The target was the bacterial protein darcynin.

Target sequence: MSTEPQTMTLFMLVRTTPAWLALAPKDRFAFFDAHIDPLLAAQPAVKLRFYDAEFYDARVSDVLVWETADQAAYRAIVEGLRETPFWDHYFHIVDIIPAIENAYADHYDAKLIGAAA

Starting nanobody, numbered sequentially along the chain: QVQLQESGGGLVQAGGSLRLSCAASGSSISKFSLGWYRQAPGKLRELVAAISPTGIPYYADSVKGRFTISRDNAKNTVYLQMNSLKAEDTAVYYCNARVFVERGYYSYWGQGTQVTVSS

Co-folded model of the target and the binder:
């Protein structure tokens, strides 16, 4: 077992709802600024990136990629998200897939998959 | 791309005051949420204060009533007025700017400025 904090990546698969799609862009930004940004601000150990998926998958509109070694920080953000209209009003949460980068290589002290020789 | 540069740190006696400034370049900060964070040796970086694009502030409980965050969009600058300083406030203070746009979330950090509060 590693003695170092393990960085985990959590792929949150979401689908926009009609309620979200009915918002003007300025109201979408205002929603993030008022409700989502404070959650992220409180947890600087957690990084977030958005990926558009709507052109490639009919079930999923976006993939939110969360990265952190502090799982309590991630959980605090998720608890906060569930208290806002983000959760199941503007976005349906399709799935959350937790993953650890290169866990196989780290376990066997092996070269990273795809790394240049 | 936004570059952030903190200034105003230094050594101050307990009970004293400092004003931190963070100058931004590369883009206007008018649409950004801005924040001040601090990190003491051996501790995780923590939020001290944040201010929304429309001027709504938020403070950590440990600094409420003592610290004031403000923004001057015309000068592309965010400030942290720190009053009634305590030894526990000793840390490196970092400026942060965050924005949600149609295709992403961006976050930028300054280099930090040291604040040392002596008793």
């Amino acid at each position: 077992m590693s003695t170092e904090p393990q960085t985990m990546t959590l792929f949150m698969l979401v689908r926009t709802t009609p309620a979200w799609l009915a918002l003007a862009p300025k109201d979408r930004f205002a929603f993030f600024d008022a409700h989502i940004d404070p959650l992220l601000a409180a947890q600087p150990a957690v990084k977030l990136r958005f990926y558009d998926a709507e052109f490639y998958d009919a079930r999923v509109s976006d993939v939110l990629v969360w990265e952190t070694a502090d799982q309590a920080a991630y959980r605090a953000i998720v608890e906060g998200l569930r208290e806002t209209p983000f959760w199941d009003h503007y976005f349906h949460i399709v799935d959350i897939i937790p993953a650890i980068e290169n866990a196989y290589a780290d376990h066997y002290d092996a070269k990273l998959i795809g790394a240049a020789a | 791309q936004v570059q952030l540069q903190e200034s105003g740190g230094g050594l101050v006696q307990a009970g004293g005051s400092l004003r931190l400034s963070c100058a931004a370049s590369g883009s206007s900060i008018s649409k950004f949420s801005l924040g001040w964070y601090r990190q003491a040796p051996g501790k995780l970086r923590e939020l001290v204060a944040a201010i929304s694009p429309t001027g709504i502030p938020y403070y950590a409980d440990s600094v409420k009533g003592r610290f004031t965050i403000s923004r001057d969009n015309a000068k592309n600058t965010v400030y942290l007025q720190m009053n009634s300083l305590k030894a526990e406030d000793t840390a490196v203070y970092y400026c942060n700017a965050r924005v949600f746009v149609e295709r992403g979330y961006y976050s930028y950090w300054g280099q930090g400025t040291q604040v040392t509060v002596s008793s």

Every structure and outcome here was predicted by computer, and none was confirmed by experiment.

The first trial combined F100Y and E102R in the nanobody's CDR3 loop, for a large predicted loss. Phe100 had rested against the target's helical Phe32, while Glu102 only grazed target Phe29. With an added hydroxyl and a reversed charge, the variant could not be placed reliably on darcynin, and the starting sequence remained the working design.

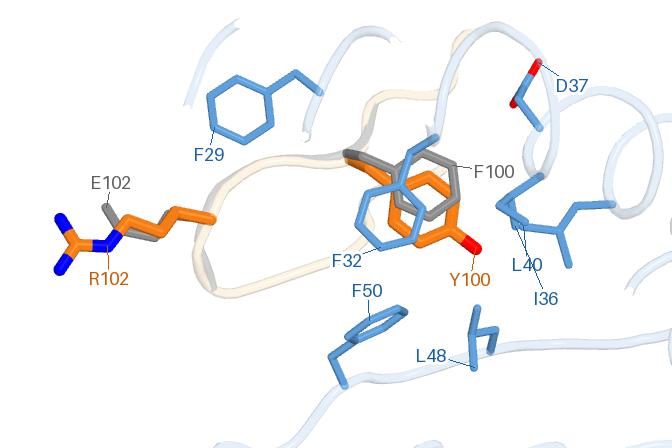
F100Y and E102R overlaid on the earlier pose, with old side chains gray, new ones orange and target residues, including Phe29 and Phe32, blue. In every panel, a dashed line is a polar contact in that particular model; only those that persist from model to model count as bonds in the text.

R98F and Y105G, also in CDR3, were expected to hurt badly. Arg98 had formed a salt bridge with target Asp37 and touched Ala41, while Tyr105 lay against the target's Leu40 and Leu48. Losing both a charge pair and a ring could explain why no convincing complex emerged.

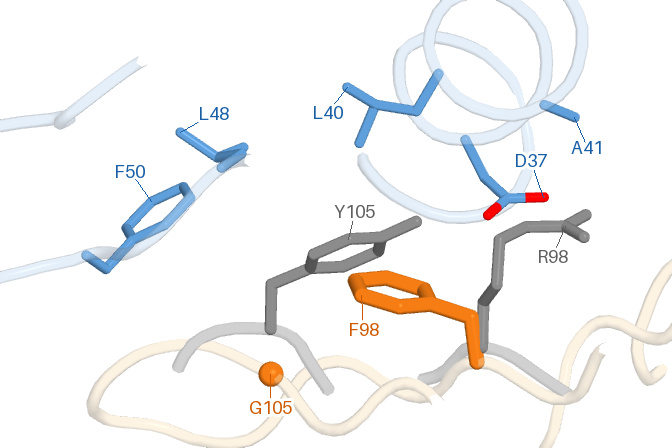
R98F and Y105G on the earlier pose, near target Asp37, Leu40 and Leu48.

Pairing P53S in CDR2 with Y106L in CDR3 brought a predicted gain. Neither site explained it directly: serine brushed target Asp33 as proline had, and position 106 made no lasting contact either way. Elsewhere, the nanobody's Arg103 traded a salt bridge with target Asp52 for a backbone hydrogen bond with Phe50, in a target strand, suggesting that CDR3 had settled differently. Both mutations entered the working design.

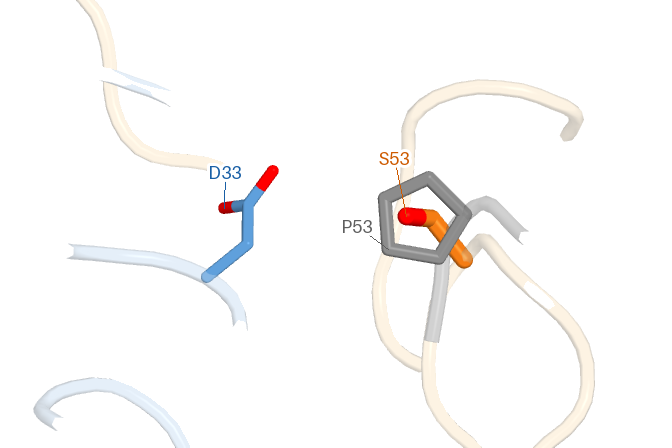
P53S beside target Asp33.

S33P in CDR1, together with F100Y, produced a steep predicted loss. The nanobody's Ser33 had hydrogen-bonded to target Asp37, and Phe100 now nestled among the target's Phe32, Ile36, Asp37, Leu40 and Phe50. Proline lacks serine's hydroxyl, and tyrosine would bring one into mostly oily surroundings. Either might have left the variant without a dependable fit.

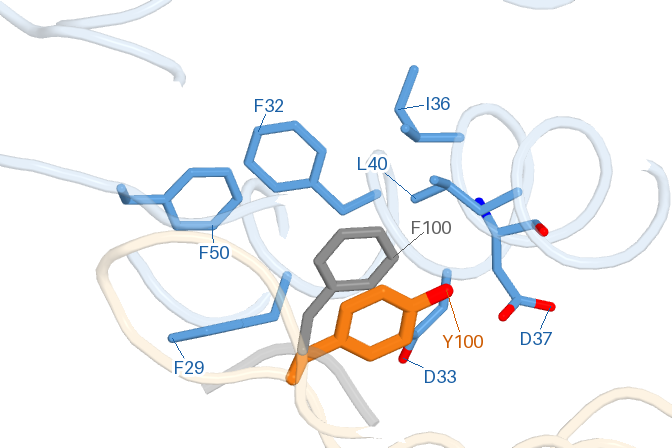
F100Y on the earlier pose, among target Phe32, Ile36, Leu40 and Phe50.

The next trial joined S33D to Y58W in CDR2 and was expected to hurt severely. Aspartate would put a negative charge beside target Asp37, serine's former partner, while tryptophan enlarged a ring that had leaned on target Pro38. Repulsion was plausible, but the modelled complex was too uncertain to show it.

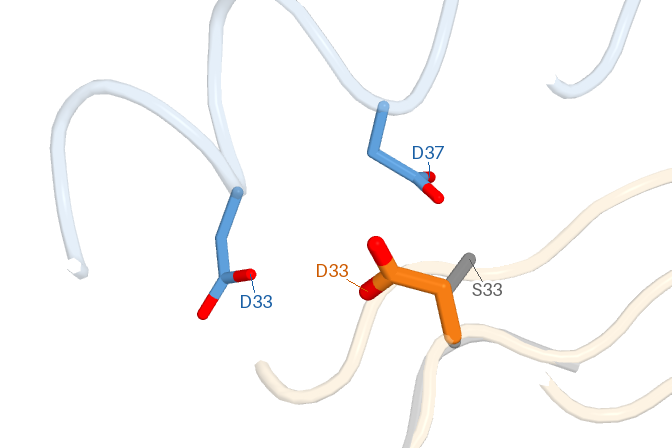
S33D on the earlier pose, near target Asp33 and Asp37.

With R98L and Y105V, the predicted loss was large, and no clear binding position was found. Both original side chains had engaged target Asp37, Arg98 by its salt bridge and Tyr105 by a hydrogen bond. Leucine and valine can do neither, so that carboxylate probably lost two partners at once.

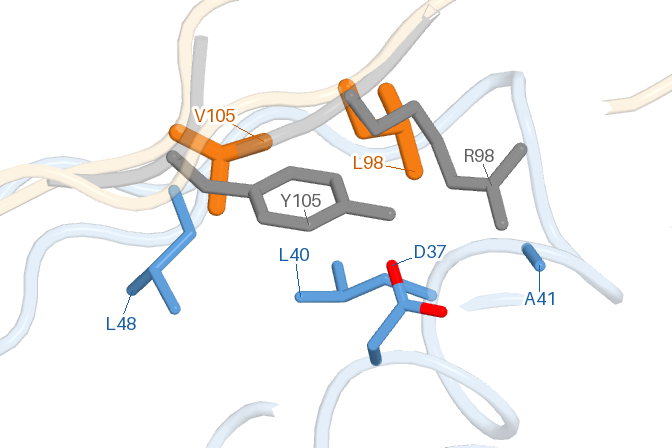
R98L and Y105V on the earlier pose, near target Asp37, Leu40, Ala41 and Leu48.

S33R, R98N, V101I and G104D together gave a heavy predicted loss and no reliable placement. The first two replaced partners of target Asp37, and an arginine at 33 did not rescue a design missing the one at 98. The others enlarged CDR3 residues that had only skimmed the target around Phe50, so crowding may also have contributed.

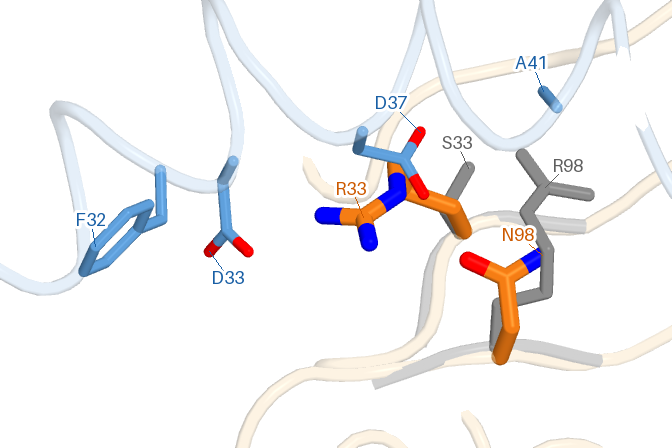
S33R and R98N on the earlier pose, near target Asp33, Asp37 and Ala41.

S33V with F100Y was expected to hurt greatly. Valine is small, but its side chain cannot make serine's hydrogen bond to target Asp37, and tyrosine again added polarity at Phe100's hydrophobic site. The complex was left unresolved. Because F100Y had always come with another mutation, its own cost was unknown.

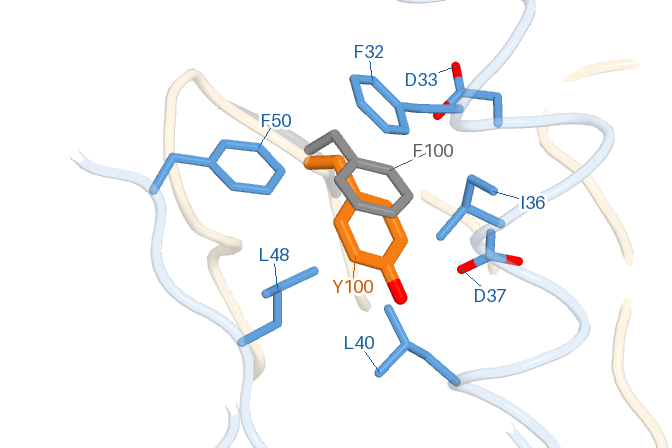
F100Y on the earlier pose, surrounded by target Phe32, Ile36, Leu40 and Phe50.

Combining R98F and F100T led to a large predicted loss, with no trustworthy structure to inspect. Phenylalanine could not replace the charge facing target Asp37, and threonine was probably too short to span the gap between the target's helical residues and Phe50 as the ring had.

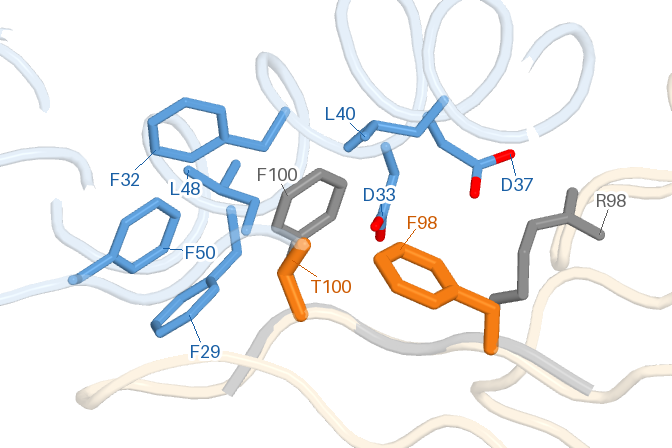
R98F and F100T on the earlier pose, near target Phe32, Asp37 and Phe50.

Y58R and Y105F left the prediction essentially unchanged and were not kept. Arg58 touched target Pro38 as tyrosine had. Phe105 still lay against target Leu40 and Leu48, although it lost contact with Asp37 and the backbone hydrogen bond to Leu48. This suggested that the ring mattered more than the hydroxyl, unless Arg58 was masking a cost.

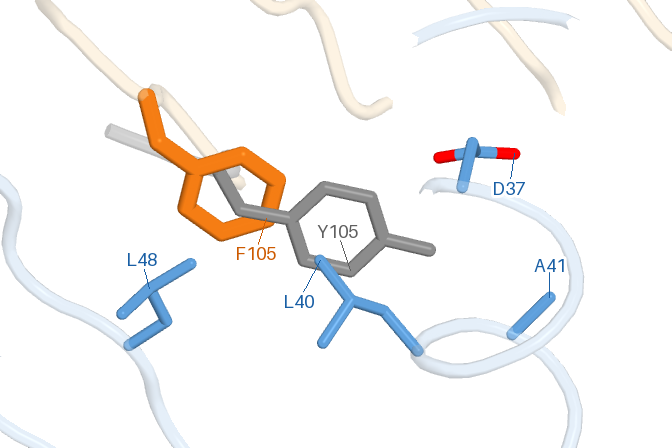
Y105F beside target Asp37, Leu40, Ala41 and Leu48.

For S33T and Y58D, the result was a sharp predicted loss. Threonine kept a hydroxyl but added a methyl near target Asp37, while aspartate offered target Pro38 a charge in place of a broad ring. Without a credible complex, crowding at one site could not be told from poor packing at the other.

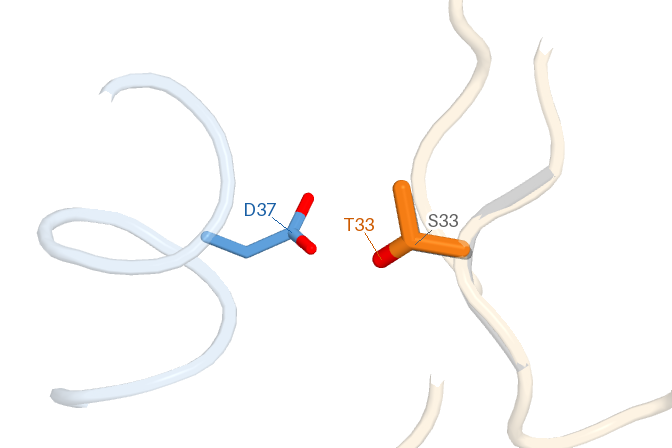
S33T on the earlier pose, beside target Asp37.

A trial of S33D, Y58N, F100L and Y105R was expected to hurt a great deal. It stripped away rings that had covered the target's Pro38, Phe32, Leu40 and Leu48, and set an acid next to Asp37. The variant found no definite orientation, perhaps because so much of its contact surface had changed.

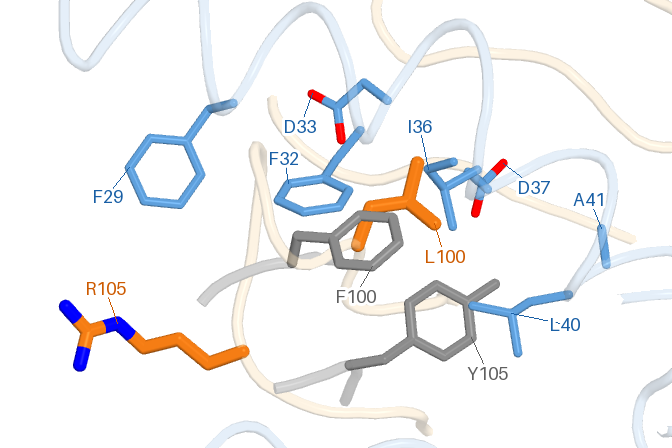
F100L and Y105R on the earlier pose, near target Phe32, Ile36, Asp37 and Leu40.

K31G in CDR1 and S53K in CDR2 were expected to help. Where Ser53 had scarcely reached target Asp33, the longer, positively charged lysine formed a salt bridge with it. Position 31 had no stable contact before or after, making the bridge the likelier explanation, though it was not tested alone. The working design took on both mutations.

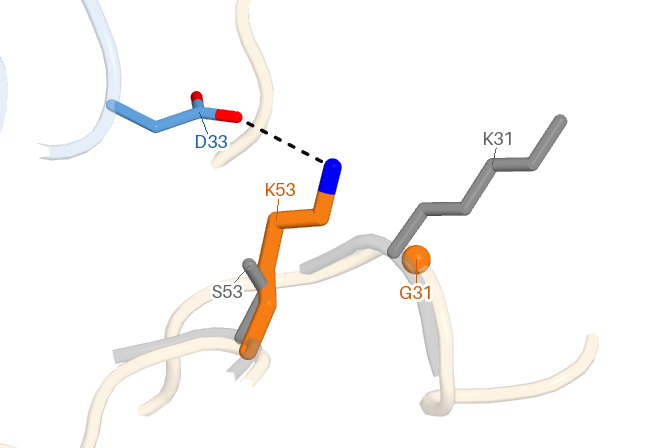
S53K and K31G, shown with target Asp33.

R98Y, F100S, V101L and G104V, all in CDR3, added up to a large predicted loss. They removed the charge paired with target Asp37 and the Phe100 ring, whose contacts now extended to target Phe29. Extra hydrophobic bulk at the lightly touching positions 101 and 104 apparently could not compensate, and the variant's placement was uncertain.

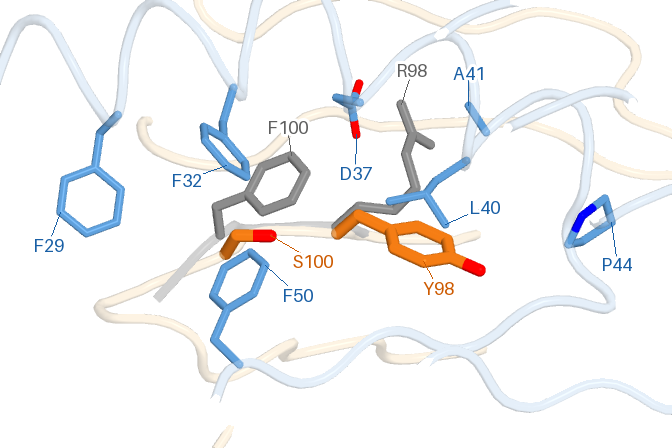
F100S and R98Y on the earlier pose, near target Phe29, Phe32, Asp37 and Phe50.

F32Y in CDR1, P57T and Y58I in CDR2, and E102D in CDR3 yielded a predicted gain. Tyr58 had by then lost steady contact with darcynin, and the branched, nonpolar isoleucine restored packing against target Pro38. Nanobody positions 32 and 57 still had no regular partner, and Asp102 grazed target Phe29 and Phe50 as glutamate had. Ile58 offered the most visible explanation, but all four mutations arrived together and were carried forward together.

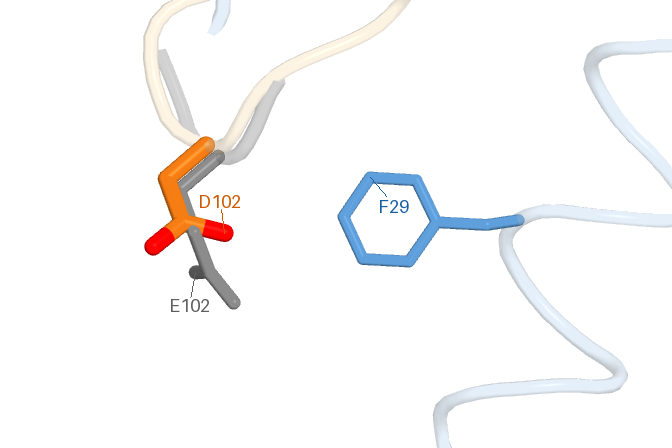
E102D near target Phe29.

I56T in CDR2 and V101T in CDR3 made no appreciable predicted difference, so the working design stayed as it was. Position 56 had no persistent contact in either form. Threonine, close to valine in shape, kept the same faint touch on target Phe29 and Phe50 at position 101, which may be why its polarity was tolerated.

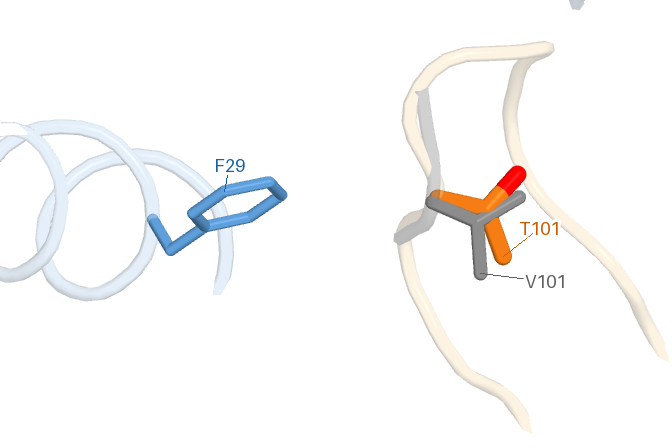
V101T near target Phe29.

D102M and G104L were expected to hurt substantially. Both positions lost their light contacts, including those of Gly104 along the target strand from Leu48 to Phe50. Lys53 also lost its bridge to target Asp33, Phe100 let go of target Phe29 and Ile36, and Arg103 regained its old bridge to target Asp52. One reading is that leucine could not fit where glycine had and displaced the loop, though methionine may have shared the blame.

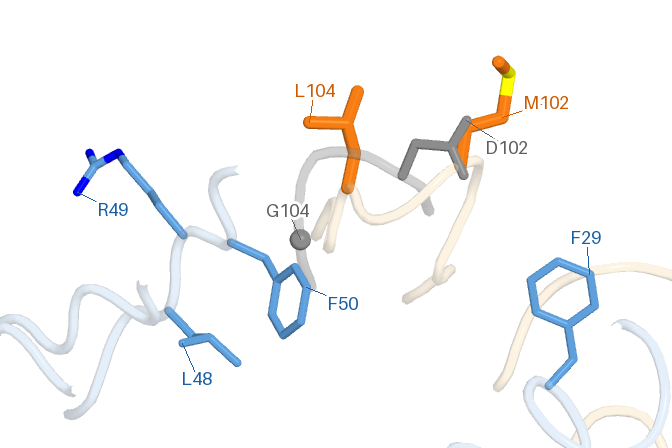
G104L and D102M with target Phe29, Leu48, Arg49 and Phe50.

S33E plus V101L gave a large predicted loss and no well-defined complex. Ser33 now made only glancing contact with target Asp37, but glutamate would bring both bulk and like charge to that spot. Leucine, meanwhile, enlarged a side chain near target Phe29 and Phe50.

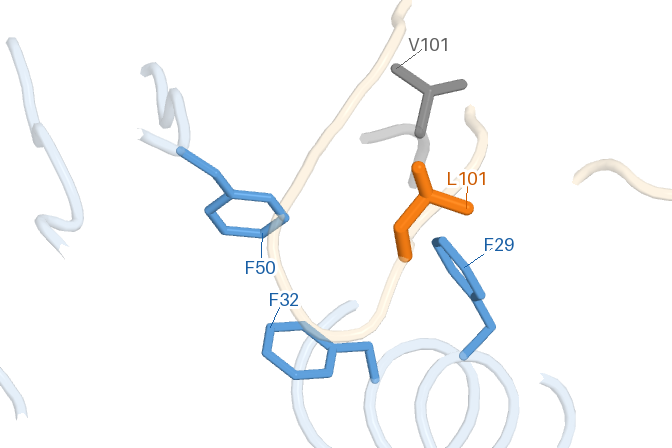
V101L on the earlier pose, near target Phe29, Phe32 and Phe50.

S33T and D102F were expected to hurt badly. Ser33 had only brushed target Asp37, and Asp102 the target's Phe29 and Phe50, so these contacts did not explain why the variant could no longer be positioned reliably. Both sites may simply have had little room to spare.

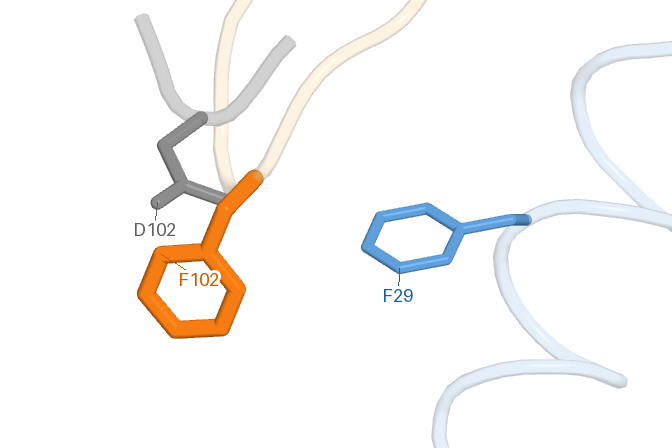
D102F beside target Phe29.

The best design overall was the working design carrying K31G, F32Y, P53K (by way of serine), P57T, Y58I, E102D and Y106L. It represented a large predicted gain over the start, with moderate confidence in its modelled interface.

Final sequence: QVQLQESGGGLVQAGGSLRLSCAASGSSISGYSLGWYRQAPGKLRELVAAISKTGITIYADSVKGRFTISRDNAKNTVYLQMNSLKAEDTAVYYCNARVFVDRGYLSYWGQGTQVTVSS

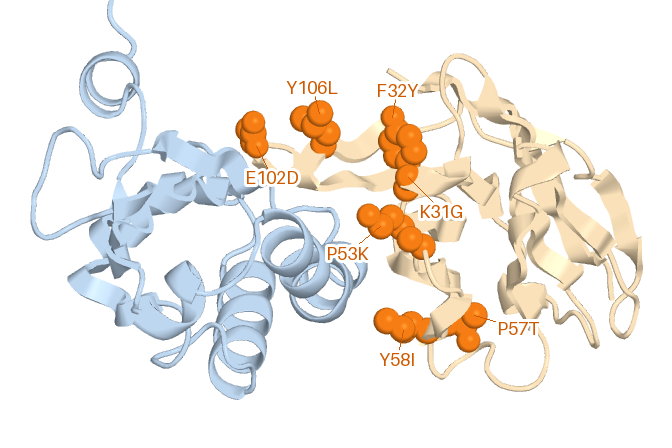
The whole final complex, with darcynin pale blue, the nanobody pale orange and side chains that differ from the start as orange spheres.

The predictions favored a binder that met darcynin's helical acids with positive charges: Arg98 for target Asp37 and Lys53 for target Asp33. Alongside these, they favored phenylalanine at 100, reaching into the target's hydrophobic patch of Phe29, Phe32, Ile36, Leu40 and Phe50, and an aromatic ring at 105, either tyrosine or phenylalanine, over target Leu40.

The favored CDR3 also lay along the target strand, with backbone hydrogen bonds from Arg103 to target Phe50 and from Tyr105 to target Leu48. In CDR2, isoleucine at 58 supplied packing against target Pro38. Framework residues, never varied, completed the surface: Tyr37 hydrogen-bonded to the backbone of target Ala41, Leu47 met target Ala42, and Tyr37 and Trp109 both touched target Pro44.

The predictions disfavored every variant that replaced the nanobody's Ser33, Arg98, Phe100 or Gly104, removed the ring at 105, or gave up the acid at 102. Those mutations always came with others, so their individual costs remain inferences. The pattern favored keeping positions 33 and 104 small, keeping negative charge away from target Asp37, and preserving the central arginine and rings while seeking new contacts through CDR2.